Client: What is the target, and where does the binder sit?

Consultant: It is a bacterial protein containing a PadR transcription regulator N-terminal domain. The site is mostly helical, mixing aromatic, aliphatic and charged side chains.

Client: Here is the target: MSRPAPQPPRVDYGSRAYWAGTIKMGLSKFFLLRALHDGPMHGYDLARAVERMTGGCCSPSEGALYPVLREFEEGGFVTGEDQVVQGRRRRVYALTAAGREAFRVALAAWLEATDALRDCCRGFGTAAGRCRASSRKDRCHD

And the starting 66-residue minibinder: MSEERLREAYDEIIEEARKLLPNEKHIAVVARIFFEQYKATGDAEIALRFAKTFAAFYAMENGDDQ

The two are predicted to dock like this:
């Protein structure tokens, strides 16, 4: 006897966990480009490299890895080449020139966004409490 | 970008990471991020700025609650 499908889970936009998750989703694409910046890599090694690099913070989920790589490949940011190694097929991914540019663009965007958020945090200092980010003259509060 | 500035930037990020992250394993992750960004960009200031923002986010994820 099956039950009706449950209602969709309620998103708690007031939770820190929700917002951290959205940041991780963006950062996982960035770190995929970063890991490929060092040279070509098989897909499964790529996910492990990102996990190691970020201490497990920002790895793409197993279900997200290959869709993201496919999106990058279709957009011309990454190339994929099938290799047959000891009878097993593996796909090797490498950044294109456009992919290296996308990495630079993403890095600049991240730095600009975090600077803008730090400035915004100063405006919230009296209501939101303390900001623990390491900031010099631009501390959110103290 | 001189080797002296690279050393100063590294010392700065480690000092900042220790304020945010009491666990040496977590501090090591921030150091790795700094060097990975320096390796990719050749710019110690960019690596420092990125590692600082990463460390703050990473501290939020790994909080000091135990």
């Amino acid at each position: 006897m099956s039950r009706p499908a449950p209602q969709p889970p309620r998103v708690d936009y007031g939770s820190r966990a929700y917002w951290a998750g959205t940041i991780k989703m963006g950062l996982s694409k960035f770190f995929l480009l970063r890991a490929l910046h060092d040279g070509p890599m098989h897909g499964y090694d790529l996910a492990r490299a990102v996990e190691r690099m970020t201490g497990g913070c920002c790895s793409p989920s197993e279900g997200a890895l290959y869709p993201v790589l496919r999106e990058f490949e279709e957009g011309g940011f990454v190339t994929g080449e099938d290799q047959v190694v000891q009878g097993r097929r593996r796909r090797v991914y490498a950044l294109t020139a456009a992919g290296r540019e996308a990495f630079r663009v993403a890095l600049a965007a991240w730095l600009e966004a975090t600077d803008a958020l730090r400035d915004c945090c100063r405006g919230f200092g009296t209501a939101a409490g303390r900001c623990r980010a390491s900031s010099r003259k631009d501390r959110c509060h103290d | 970008m001189s080797e002296e500035r690279l050393r100063e930037a590294y010392d700065e990020i480690i000092e900042e990471a220790r304020k945010l992250l009491p666990n040496e394993k977590h501090i090591a992750v921030v150091a790795r991020i700094f060097f990975e960004q320096y390796k990719a960009t050749g710019d110690a200031e960019i690596a420092l700025r990125f590692a600082k923002t990463f460390a703050a986010f990473y501290a939020m994820e790994n909080g000091d609650d135990q």

Consultant: None of these binders has been made or assayed, so structures and outcomes alike are predictions. Each trial is compared with the parent, the best design so far.

Client: What do the binder replacements E36L and T53S do?

Consultant: They are predicted to strengthen binding, and both carry forward. In helix 2, L36 gives up a salt bridge to target R34 but removes a negative charge near target D38. In helix 3, S53 keeps the hydrogen bond to target W110 and adds packing against it. Binder Q37 also gains a hydrogen bond to R34. Neither replacement can be credited alone.

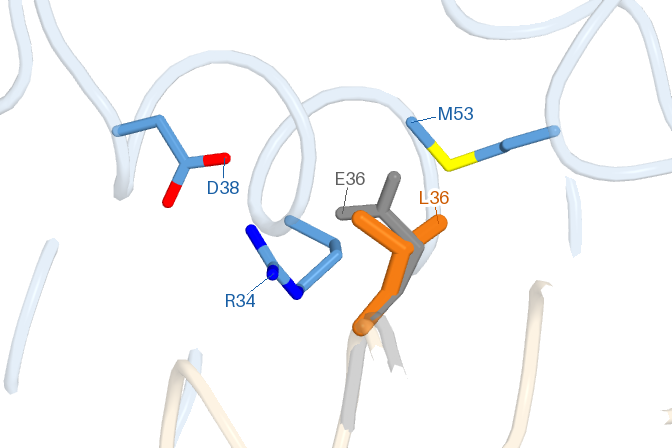
E36L beside target R34, D38 and M53, with the old side chain gray, the new orange and the target blue. These views use one predicted model apiece and draw its polar contacts as dashes; the description keeps to bonds found in a majority of the models.

Client: What about R32M, A40G and F54V?

Consultant: Predicted binding is far weaker, with no reliable pose. In the parent, R32 hydrogen-bonds to the backbone of target R52, A40 meets target R34 and F103, and F54 covers target F31, T54 and C57. Shrinking the latter two side chains may leave gaps.

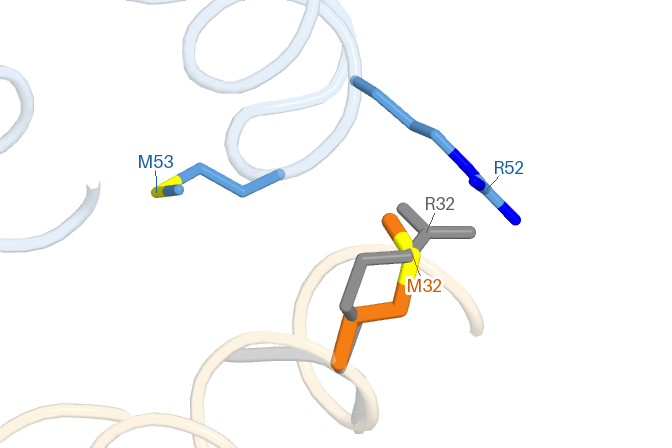
R32M overlaid on the parent's pose, with target R52 and M53.

Client: And I33V, Q37I and Y38F, all in helix 2?

Consultant: Predicted binding is essentially unchanged, so the parent stays. V33 still touches target F31, while I37 trades the hydrogen bond to target R34 for packing against target F30. Binder position 38 makes no lasting contact either way.

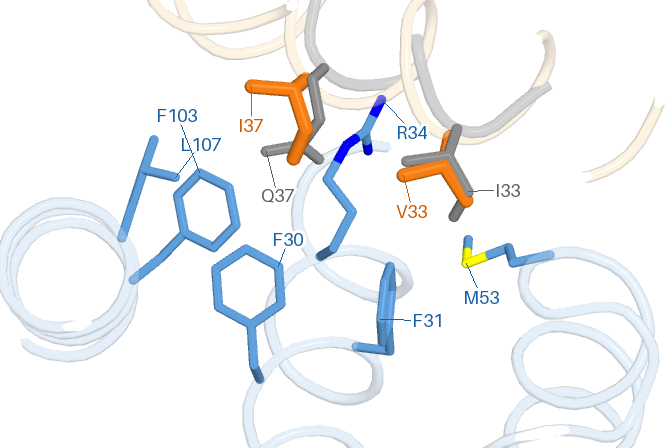
Q37I and I33V among target F30, F31, R34, M53, F103 and L107.

Client: How do L36E and F57L fare?

Consultant: The pair is predicted to weaken binding. E36 recovers its salt bridge, but again lies near target D38, and binder Q37 loses its hydrogen bond. In helix 3, L57 no longer reaches target A20 and L27, suggesting that the aromatic ring fills this patch better.

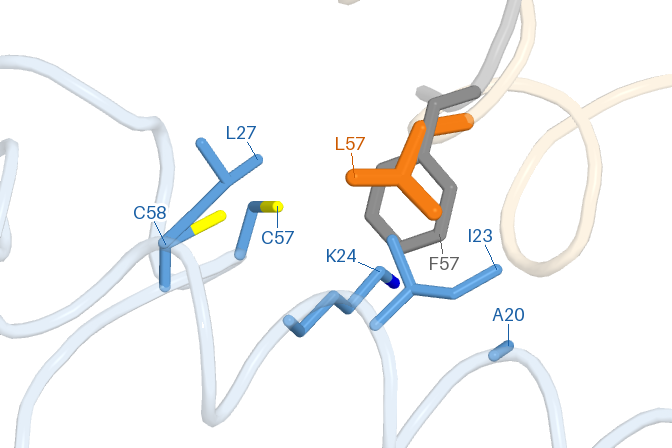
F57L with target A20, I23, K24, L27 and C57.

Client: What comes of Q37V, I46V and R49L?

Consultant: They are predicted to destabilize the complex severely, leaving no trustworthy pose. The parent's Q37 bonds to target R34, its I46 touches target L107, and its R49 lies against target L111 while pairing with D115. Losing any of these could contribute.

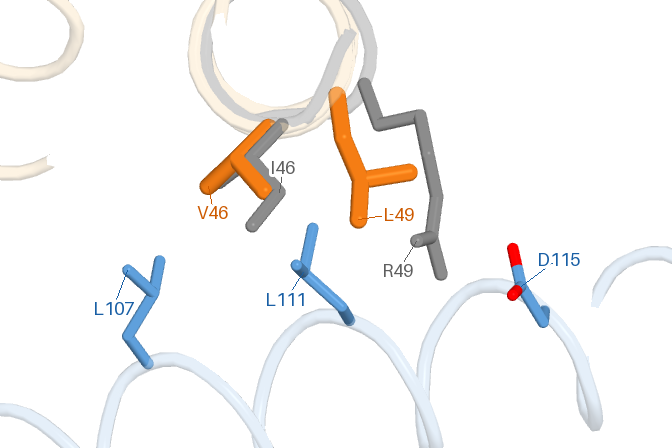
R49L and I46V on the parent's pose, with target L107, L111 and D115.

Client: And N23R, L36E and Q37I?

Consultant: Predicted binding is improved, making this the new parent. I37 exchanges its hydrogen bond for hydrophobic contact with target F30 and L107, while E36 restores the salt bridge to target R34. Binder R23, in a loop, has no steady partner. L36E and Q37I each appear earlier in trials without a gain, so their combination may matter, or R23 may help indirectly.

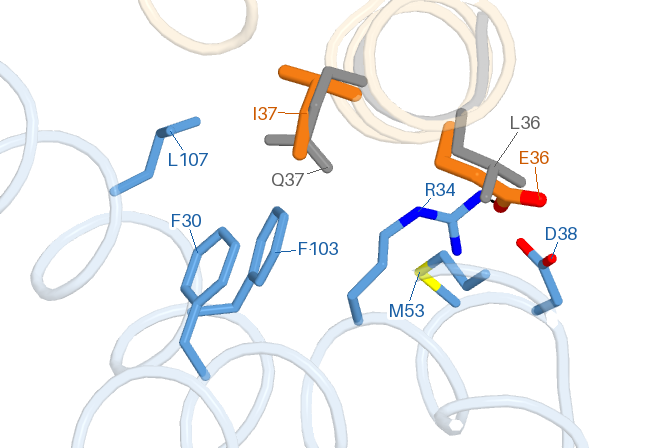
L36E and Q37I near target F30, R34, D38 and L107.

Client: What about E36R, R49L and A56V?

Consultant: Predicted binding is greatly reduced, and the binder cannot be placed with confidence. The replacements remove the salt-bridge partners of target R34 and D115, and R36 would probably repel R34. The parent's A56 only grazes target R118.

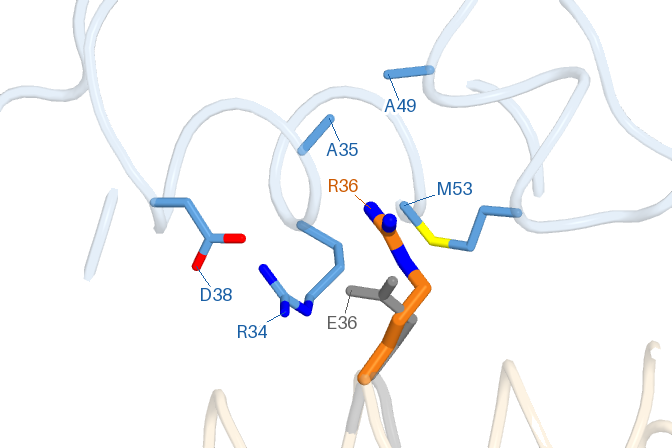
E36R superimposed on the parent's pose, near target R34, D38 and M53.

Client: How about L20Q, I33M and A40I?

Consultant: These leave predicted binding about the same and are not kept. M33 touches target F31, M53 and T54, as isoleucine does, and I40 retains alanine's partners, target R34, H37 and F103. Position 20, in binder helix 1, makes no persistent contact.

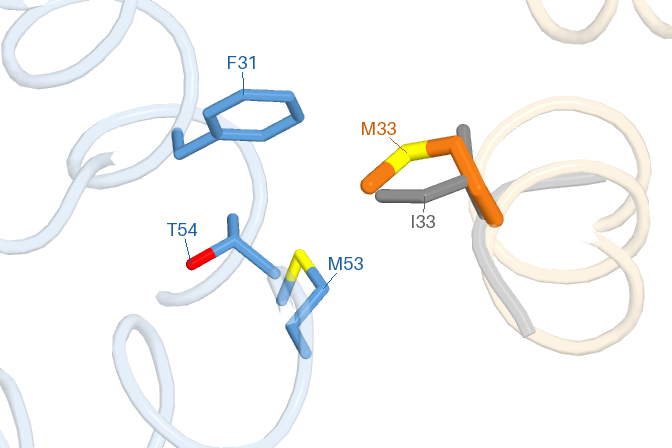
I33M against target F31, M53 and T54.

Client: What do R49Q and E61I do?

Consultant: Predicted binding hardly changes, and the parent stands. Q49 loses the salt bridge to target D115. I61 loses those to target R16 and K24, but rests against K24 and C57. Either these bridges are dispensable or the new packing compensates.

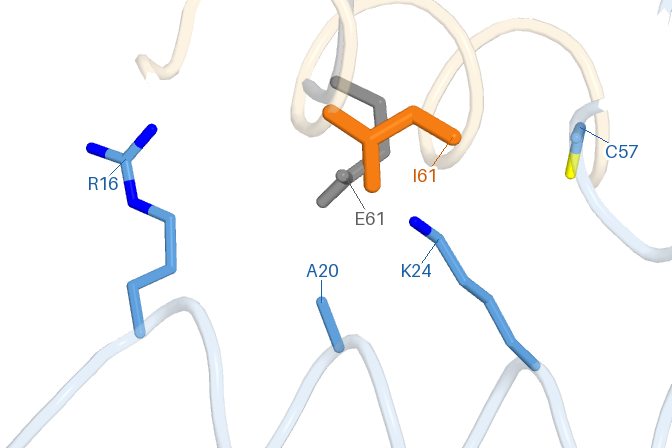
E61I with target R16, A20, K24 and C57.

Client: And V29R with A56G?

Consultant: Predicted binding is weaker. R29 keeps contact with target T54 and G55 and adds a hydrogen bond to the backbone of target R52, yet binder I33 and F57 lose target T54 and C57, respectively. Glycine may also loosen helix 3.

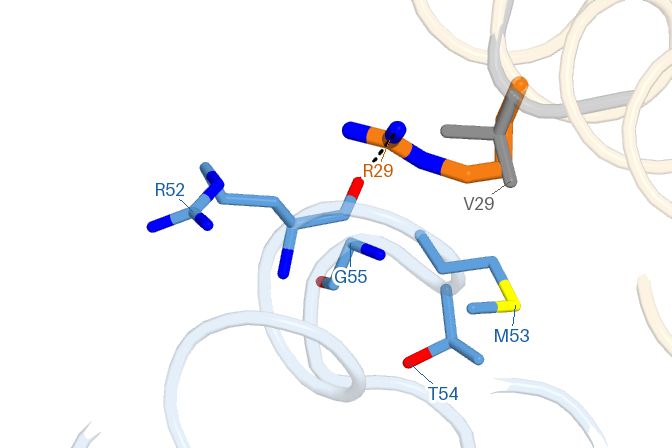
V29R beside target R52, M53, T54 and G55.

Client: What happens with R32Q, I46Y and F54M?

Consultant: They are predicted to weaken binding greatly. Q32 still meets target M53, but Y46 shifts from target L107 to L111, and M54 keeps target F31 while swapping C57 for L27. Binder I33 loses target F31, M53 and T54, suggesting a wider disturbance of the fit.

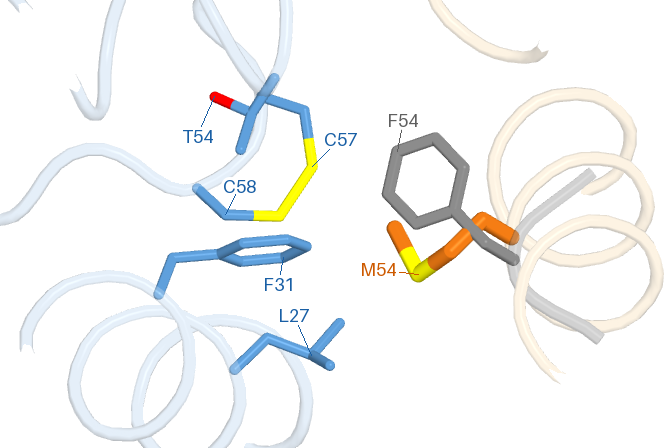
F54M among target L27, F31, T54 and C57.

Client: And I33L, R49Y and Y58T?

Consultant: Predicted binding is much weaker. L33 loses target T54, Y49 merely brushes target L111 and D115 with no salt bridge, and the short T58 loses tyrosine's contact with target C57. The losses may add up.

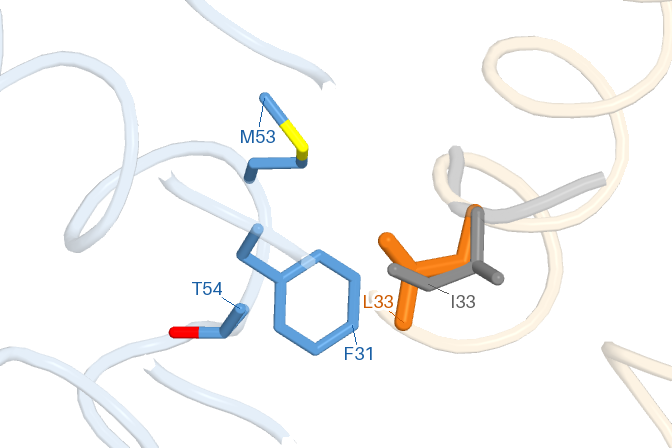
I33L with target F31, M53 and T54.

Client: How do A28L, I33V and A40V fare?

Consultant: They are predicted to stabilize the complex, and all enter the parent. V40 meets target R34, H37 and F103, perhaps more snugly than alanine. V33 keeps only target F31, binder F54 picks up target T54, and binder L28 has no stable contact. The contacts do not clearly explain the gain, since I33V and a larger residue 40 also occur in neutral trials.

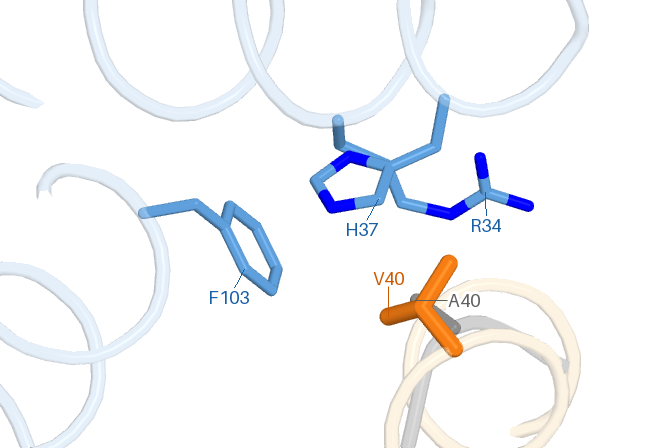
A40V against target R34, H37 and F103.

Client: What about E36D, F54K and F57V?

Consultant: Predicted binding is sharply reduced, with no dependable pose. K54 would put a charge where phenylalanine meets target F31, T54 and C57. V57 probably cannot span the ring's patch around target I23 and L27, and D36 has less reach toward target R34.

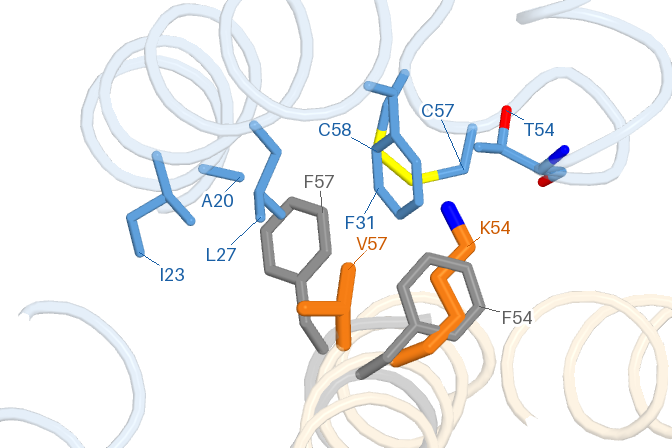
F57V and F54K on the parent's pose, with target I23, L27, F31, T54 and C57.

Client: And M1P with D64N?

Consultant: Predicted binding is about unchanged, so neither is kept. Both sit in terminal loops of the binder, without sustained target contact before or after.

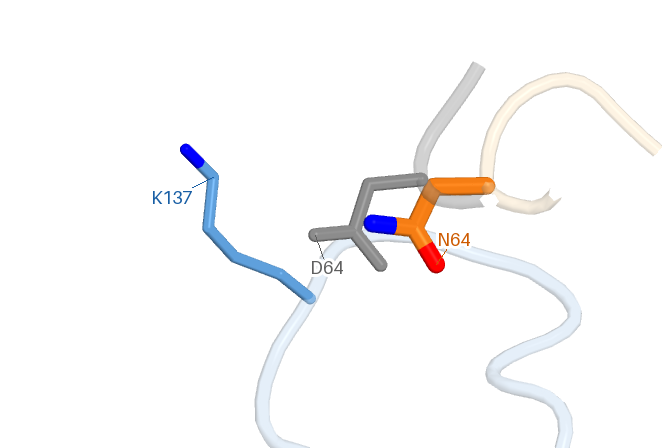
D64N and target K137, with the parent overlaid on the new pose.

Client: What do I37Q and F50V do?

Consultant: They are predicted to destabilize the complex greatly. Binder F50 spans target F30, F31, L107 and W110, whereas valine reaches only W110. Binder E36 also loses packing against target R34. Because Q37 still touches F30, the missing ring is the likelier cause, though it is not isolated.

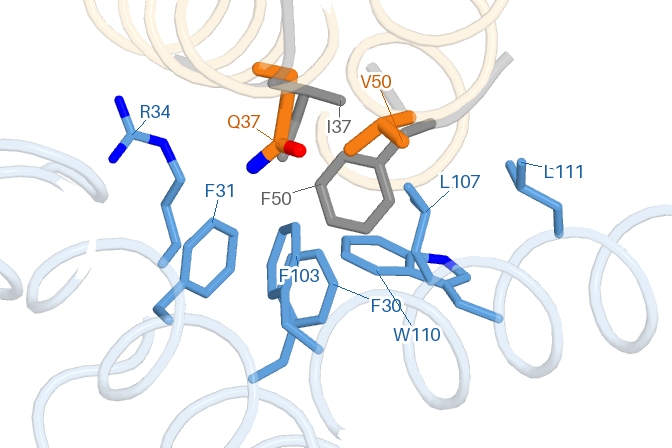
F50V and I37Q among target F30, F31, R34, L107 and W110.

Client: Which design is best overall?

Consultant: The one carrying N23R, A28L, I33V, Q37I, A40V and T53S, with position 36 back to glutamate. Its interface is confidently modelled, and its predicted binding is far stronger than the starting design's.

Its sequence is: MSEERLREAYDEIIEEARKLLPREKHILVVARVFFEIYKVTGDAEIALRFAKSFAAFYAMENGDDQ

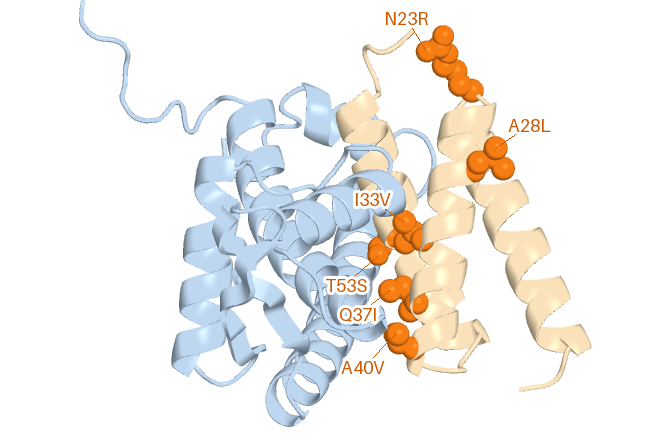
The final complex, target pale blue and binder pale orange, with side chains differing from the start as orange spheres.

Client: So what does this target want from a binder?

Consultant: The predictions favor aromatic rings along binder helix 3: F50 against target F30, F31, L107 and W110, F54 against target F31 and C57, and F57 over target A20, I23 and L27. Beside them, binder I46 and Y58 extend the packing, and a small hydroxyl side chain at 53 hydrogen-bonds to target W110.

On helix 2, they favor branched hydrophobic residues at 29, 33, 37 and 40. Glutamate at 36 pairs with target R34 in the best design, although leucine also serves in an earlier parent. The charges at binder 49 and 61 look negotiable, though every trial with leucine or tyrosine at 49 fares badly.

The predictions argue against replacing the three phenylalanines with smaller, flexible or charged residues, putting glycine in the interface helices, or placing arginine at 36 beside target R34. Since every trial combines replacements, these preferences remain inferences.